User: The target is the ribonuclease P protein component from Pseudomonadota.

Target sequence: MVSPTGADQGFRSAHRLHKTDEYSSVFAFRRALRGRFYMLHYRPNGLDTARLGVVVAKKLAKRANVRNLVKRIAREIFRRQRIELPAMDLVVRLNAPVAKATRAEINLDLLSLLQRLPRQ

Starting binder: MKKVSDKLYGMFMLFVSENVPGDAEEELEEIFEKYSEEIGEEFSSNPNINDKFMLIGENLTEEKLIEFVKELFKKYPDSEESYEEFLSSLN

Here is the predicted structure of the unmutated complex.
């Protein structure tokens, strides 16, 4: 018997959520913190690290390069904070337009949410 | 009662997160009004669209949640790919 081909395992970061069911399982935990620009959904994961998924609604950023920029900013902030975060799966969603906001305001909003995550 | 399963709730929240702008409260007012009596004052008096979505997922039956998502798809037809994924999760 040939083993079934596995899911595409090649380049997934151990610190990212990739699959739809990983995102939906975080939402199903029904815990969220609201910021000025972001909403942070979270779920304990039983691993030894936090993991991140990012969602940007098409209506907030219709251009793919803008959506990708928002995702990169969130991932950069997460990467710098990860060791200090609780072992949770996190979904960061952009919740408000950012066209008139500075990068510092956007970054501080996400940092504030990460600091509010429950510990223990 | 046919409460929304965790899987359907998660797929619902993913759908709204991908497709509905966070500042769409006024745009969705008419749709929300259809559910205000059923869910109650915490819903009807809530100024925050995301709290309203969470309340919808917590309080409607699966049949009504599916109807609600269909209403959102009609309002946001660019959501077709996400809507098809949501429907596939029902099977």
């Amino acid at each position: 018997m040939v083993s079934p081909t596995g899911a595409d395992q090649g380049f997934r970061s151990a610190h990212r959520l990739h699959k739809t069911d990983e995102y939906s399982s975080v939402f199903a935990f029904r815990r969220a913190l609201r910021g000025r620009f972001y909403m942070l959904h979270y779920r304990p994961n039983g691993l030894d690290t936090a993991r991140l998924g990012v969602v940007v609604a098409k209506k907030l950023a219709k251009r793919a390069n803008v959506r990708n920029l928002v995702k990169r900013i969130a991932r950069e902030i997460f990467r710098r904070q990860r060791i200090e975060l609780p072992a949770m799966d996190l979904v960061v969603r952009l919740n408000a337009p950012v066209a008139k906001a500075t990068r510092a305001e956007i970054n501080l909003d996400l940092l504030s949410l990460l600091q509010r995550l429950p510990r223990q | 009662m046919k409460k929304v399963s965790d899987k359907l709730y998660g797929m619902f929240m993913l759908f709204v997160s991908e497709n509905v702008p966070g500042d769409a409260e006024e745009e969705l007012e008419e749709i929300f009004e259809k559910y205000s009596e059923e869910i109650g004052e915490e819903f009807s008096s809530n100024p925050n669209i995301n709290d309203k979505f969470m309340l919808i997922g917590e309080n409607l039956t699966e049949e009504k949640l599916i109807e609600f998502v269909k209403e959102l798809f009609k309002k946001y037809p660019d959501s077709e790919e996400s809507y098809e994924e949501f429907l596939s999760s029902l099977n």

Expert: All structures and binding outcomes here are computed predictions, not measurements.

User: The first candidate swaps S17A+I39V into the binder. S17 hydrogen-bonds to target R93, while I39 has no stable target contact. What happens?

Expert: It is predicted to bind better and becomes the parent. A17, in helix 1, nestles against target F27, V55 and R93, while V39 stays off the interface. A methyl probably suits this largely nonpolar spot better than a hydroxyl, though neither swap is tested alone.

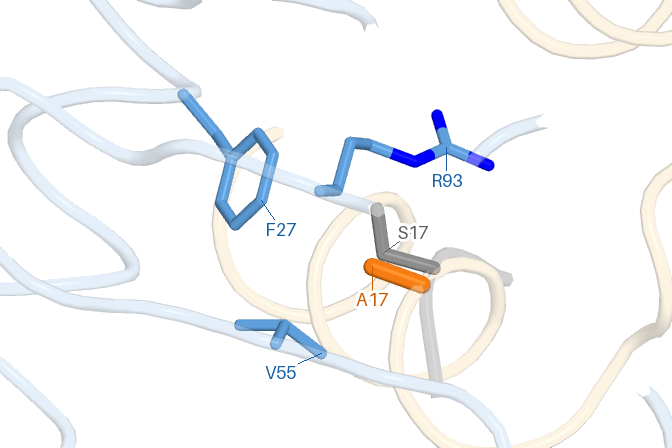
Binder S17A beside target F27, V55 and R93, with the old side chain gray, the new one orange and target residues blue. The close-ups each come from a single predicted structure, whose polar contacts are dashed; a bond that most other predictions lack is treated as absent in the text.

User: What about M11F+D78L? M11 rests on target T20 and S24, and loop residue D78 has no lasting partner there.

Expert: Predicted binding is greatly reduced, so the parent stays. No reliable pose emerges. A rigid ring may not fit where flexible methionine meets the target helix, but D78L could also be responsible.

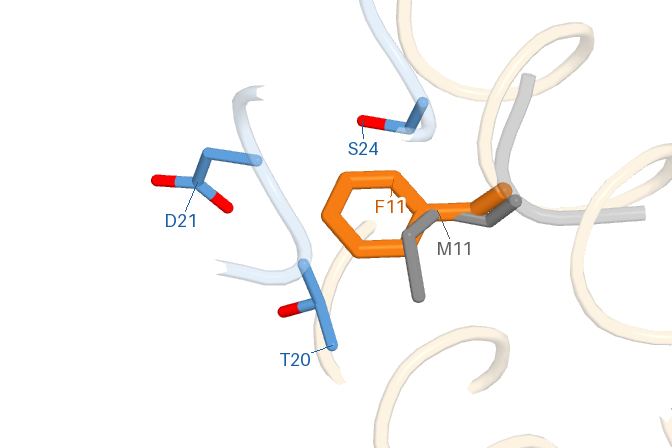
Binder M11F with target T20, D21 and S24.

User: And D23L+E85P? D23 grazes target P97, and E85 in helix 6 hydrogen-bonds to target T20.

Expert: Predicted binding is essentially unchanged, and neither swap is kept. L23 leans on target K59, while P85 loses the hydrogen bond. Binder E18 also loses its backbone bond to target K58, but binder E81 gains a salt bridge there, so gains may offset losses.

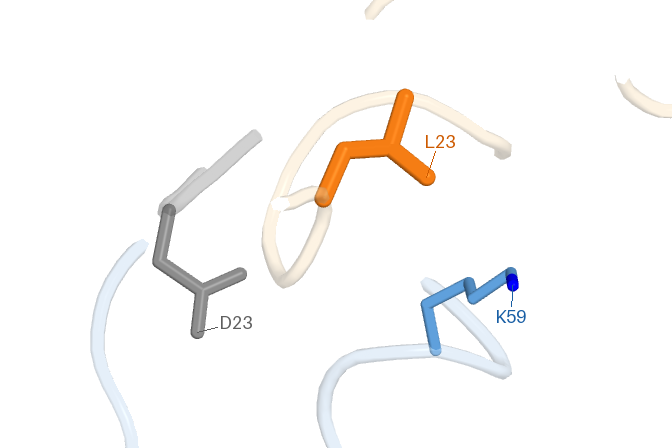
Binder D23L near target K59, with the old binder overlaid on the new pose.

User: How does M13L+E18W fare? M13 touches target F27, and E18 lies against target V55 besides making that backbone bond.

Expert: The pair is expected to hurt and is dropped. L13 and W18 still touch target F27 and V55 respectively, but the backbone bond goes and binder A17 leaves V55. Bulky tryptophan or branched leucine may unsettle the seating of helix 1.

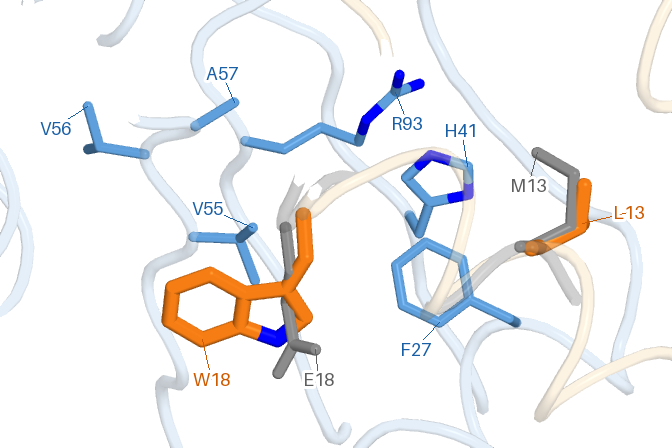
Binder E18W and M13L amid target F27, H41, V55 and R93.

User: What does D6Q+N19I do? D6 forms a salt bridge with target R30, and N19 brushes target A57 and K59.

Expert: This candidate is far inferior by the score, so the parent stands. Neutral Q6 touches target A28 and loses the bridge, while I19 remains peripheral. The missing charge is the likely cause, even though binder E58 now pairs with target R30.

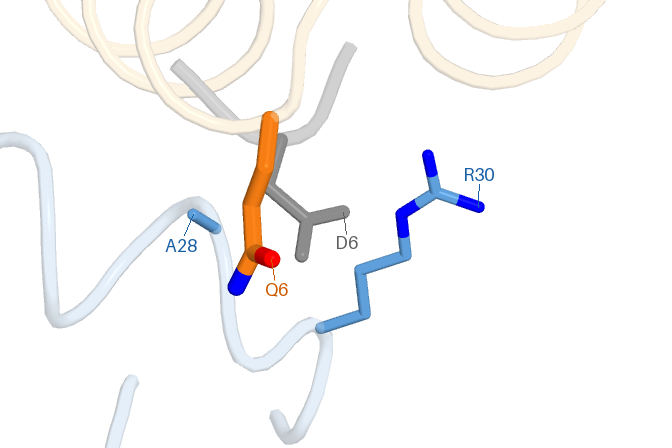
Binder D6Q beside target A28 and R30.

User: Next is A17S+D51E. A17 sits against target F27, V55 and R93, and D51 in helix 4 forms a salt bridge with target R34.

Expert: It is predicted to bind worse and is set aside. Serine regains its hydrogen bond to target R93 but gives up F27 and V55, and the longer E51 loses the bridge. Either could matter, though the result fits a preference for alanine at 17.

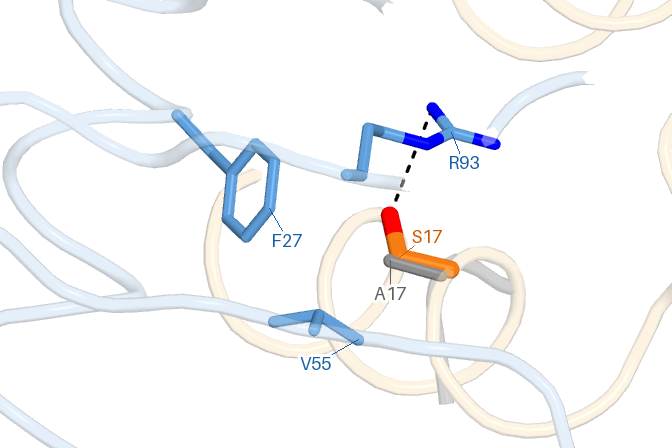
Binder A17S with target F27, V55 and R93.

User: What of E18L+D23N? E18 contacts target V55 and the K58 backbone, and D23 skims target P97.

Expert: Predicted binding holds about level, and the parent remains. L18 keeps target V55, and N23 lightly touches target N95 and P97. The backbone bond and binder A17's contact with V55 both vanish, so those losses alone probably don't explain the M13L+E18W outcome.

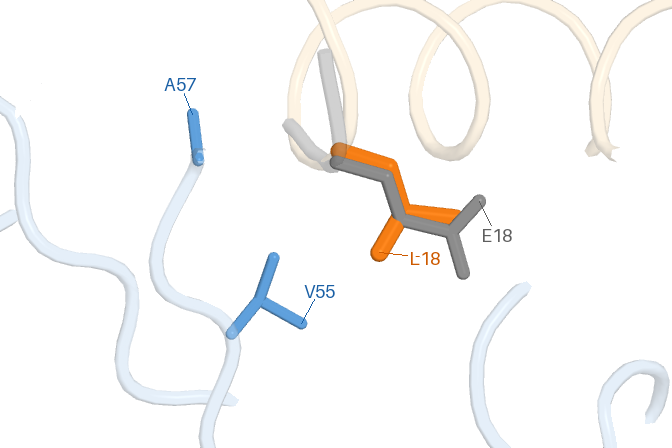
Binder E18L next to target V55 and A57.

User: And D6W+P21Y? D6 pairs with target R30, while loop residue P21 rests on target K59 and L60.

Expert: These swaps are expected to hurt badly and are discarded. Without a trustworthy pose, contacts offer no explanation. Tryptophan cannot form the salt bridge, however, and replacing proline may also disturb the loop.

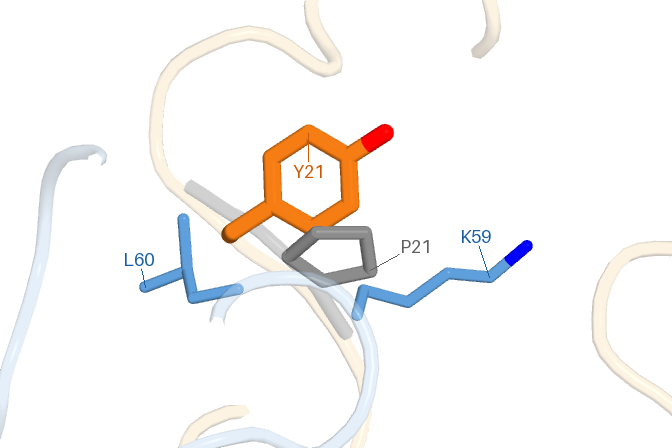
Binder P21Y beside target K59 and L60.

User: What about V20L alone? V20, in that loop, only just reaches target A57.

Expert: It is about equal by the score, so valine stays. L20 merely grazes target A57 and R93, suggesting that the extra carbon finds little surface to bury.

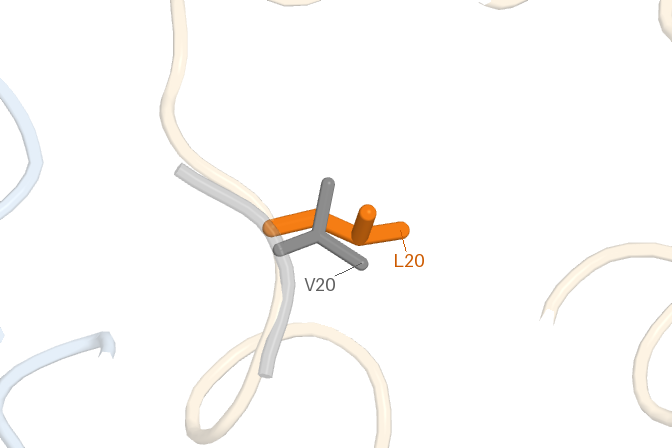
Binder V20L, with no target residue near enough to draw.

User: How about P21D+Y76F? P21 touches target K59 and L60, and Y76 also lies on K59.

Expert: Predicted binding hardly moves, and the parent is retained. F76 keeps the contact, so the hydroxyl seems dispensable. Binder D21 only skims target A57, K59 and L60, forming no salt bridge despite the nearby lysine.

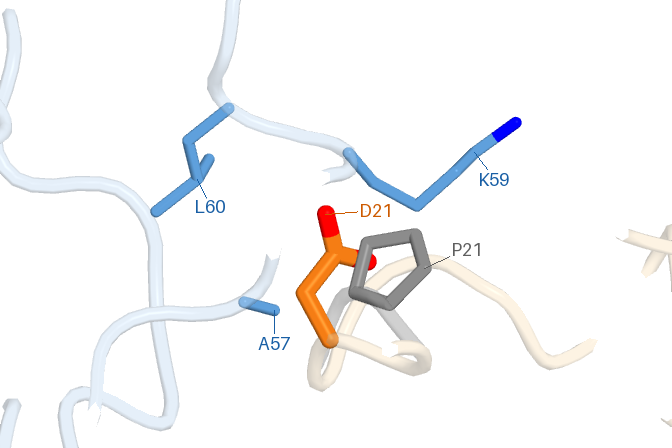
Binder P21D with target A57, K59 and L60.

User: What follows from A17K+E85H? A17 faces target F27, V55 and R93, and E85 hydrogen-bonds to target T20.

Expert: The candidate is predicted to bind far worse and is dropped. Its placement is uncertain, but lysine plausibly crowds a tight site and brings positive charge beside target R93. The earlier tolerance of E85P also casts suspicion on A17K.

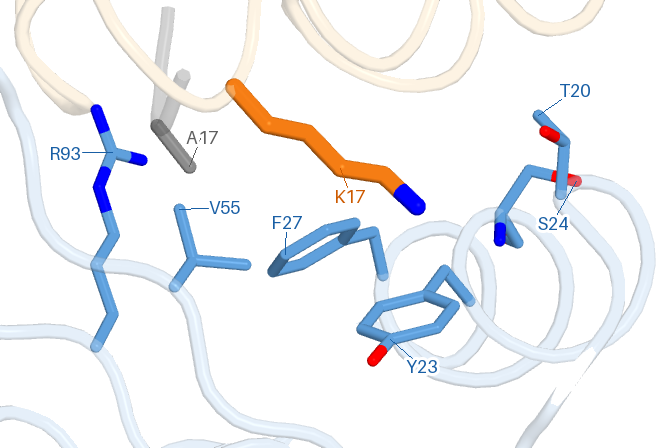
Binder A17K among target Y23, F27, V55 and R93.

User: And N19L+P21D? N19 brushes target A57 and K59, while P21 leans on target K59 and L60.

Expert: It is expected to make little difference, and neither swap carries forward. L19 stays marginal, and binder D21 settles against target L60 and N95. The loop apparently trades contacts without net benefit.

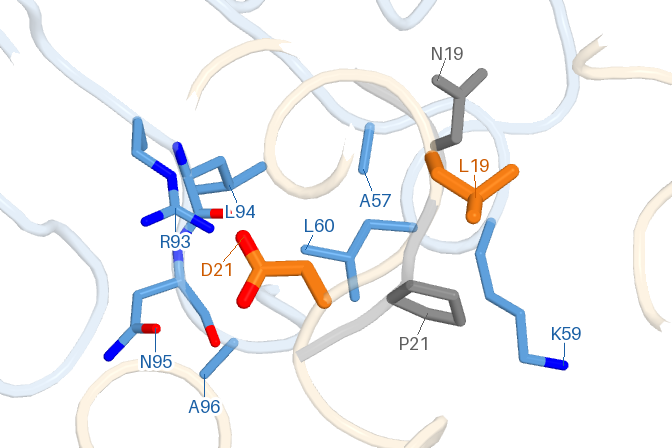
Binder P21D and N19L near target A57, K59, L60 and N95.

User: What does E58D do? Binder E58, in helix 4, makes only glancing contact with target R30.

Expert: Predicted binding is improved, making this the parent. D58 forms a salt bridge with target R30. This lone swap preserves charge, so the shorter side chain probably positions the carboxylate better.

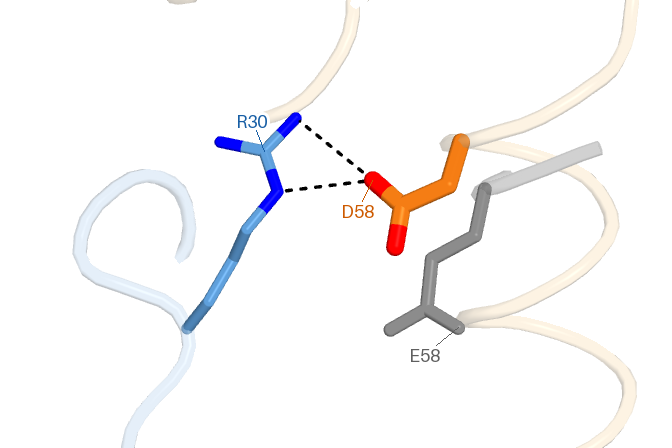
Binder E58D beside target R30.

User: How does V20A+D23N compare? V20 grazes target A57, and D23 skims target N95 and P97.

Expert: It is superior by the score and becomes the parent. N23 rests more fully on target P97, while A20 remains at the fringe. A neutral amide may sit more comfortably on proline than a charge does. Yet D23N brings no gain alongside E18L, so it cannot take sole credit.

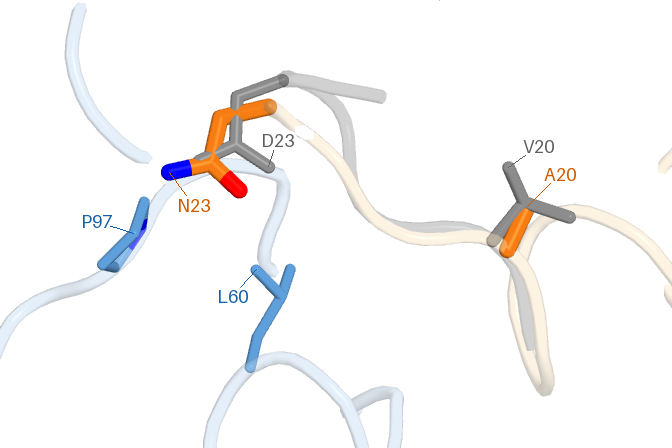
Binder D23N and V20A with target L60 and P97.

User: Consider D6F+N23Y. D6 touches target A28 and pairs with R30, and N23 lies on target P97.

Expert: Predicted binding is sharply reduced, so the parent holds. F6 spreads over target S25, A28, F29 and R43 without the bridge, and binder Y23 leaves P97, only brushing target K59. Added aromatic contact apparently cannot repay these losses.

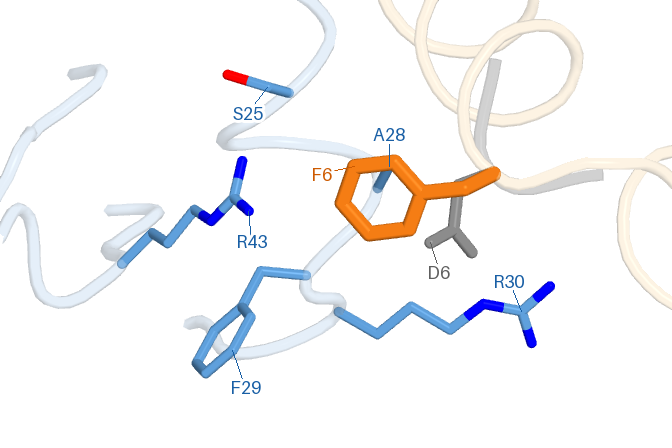
Binder D6F among target S25, A28, F29, R30 and R43.

User: What about Y9D+N23V? Y9 in helix 1 covers target F27, A28 and R30, while N23 meets target P97.

Expert: The candidate is markedly inferior by the score and is not kept. D9 pairs with target R30, but binder D6 loses its own bridge, and V23 just grazes target K59. Giving up the ring's broad contact merely to relocate a salt bridge is probably costly, and N23V may contribute.

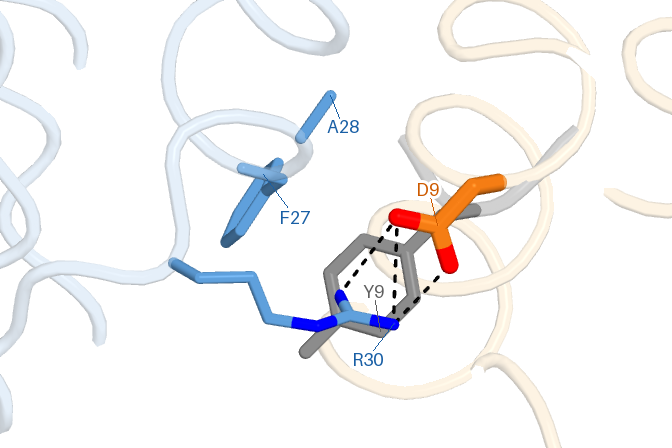
Binder Y9D with target F27, A28 and R30.

User: And E18A+N50H? E18 lies against target V55, and N50 in helix 4 hydrogen-bonds to target R93 and N95.

Expert: It is predicted to bind worse, leaving the parent in place. H50 keeps the bond to target R93 and touches M39 but loses N95, while A18 scarcely reaches target V55. The ring may fail to mimic the amide's geometry, or alanine may be too short.

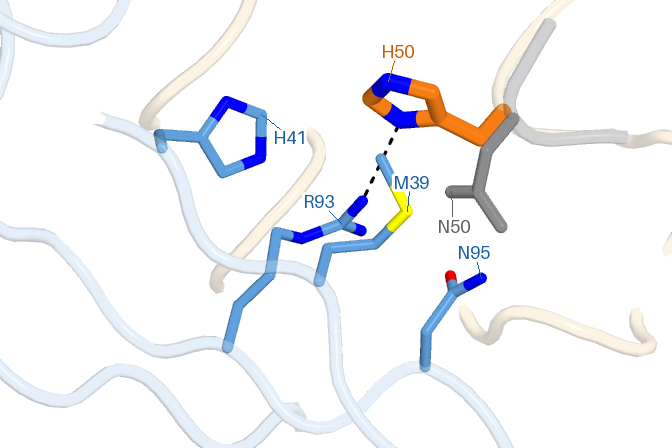
Binder N50H beside target M39, H41, R93 and N95.

User: Which design is best overall?

Expert: The one carrying S17A+V20A+D23N+I39V+E58D, which is predicted to bind far better than the start.

Final binder: MKKVSDKLYGMFMLFVAENAPGNAEEELEEIFEKYSEEVGEEFSSNPNINDKFMLIGDNLTEEKLIEFVKELFKKYPDSEESYEEFLSSLN

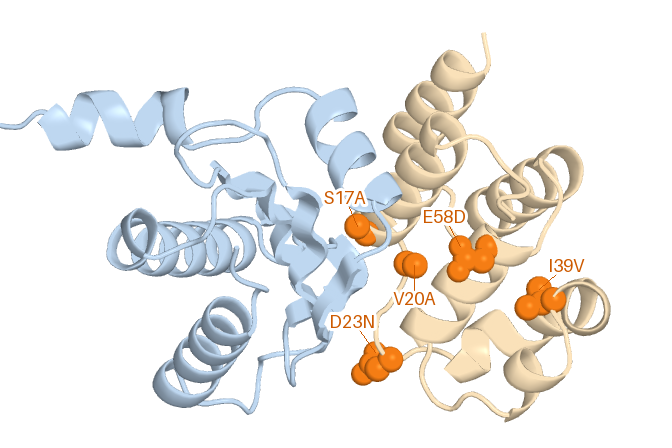
The final complex, with the target pale blue, the binder pale orange and side chains that differ from the start as orange spheres.

User: What does this target want from a binder?

Expert: The predictions favor a nonpolar helix face over target F27 and V55: aromatic Y9, hydrophobic M13 and L14, small A17, and enough length at 18 to reach V55, with flexible M11 alongside. They also favor aspartates at binder positions 6 and 58 for target R30, an amide at 50 for target R93 and N95, and asparagine at 23 against target P97, together with alanine at 20.

Binder positions 19, 21, 76 and 85 tolerate some swaps. Although paired swaps leave individual blame uncertain, the predictions argue against removing the acid at 6 or the ring at 9, placing lysine at 17, or introducing rings at 11, 18 or 50.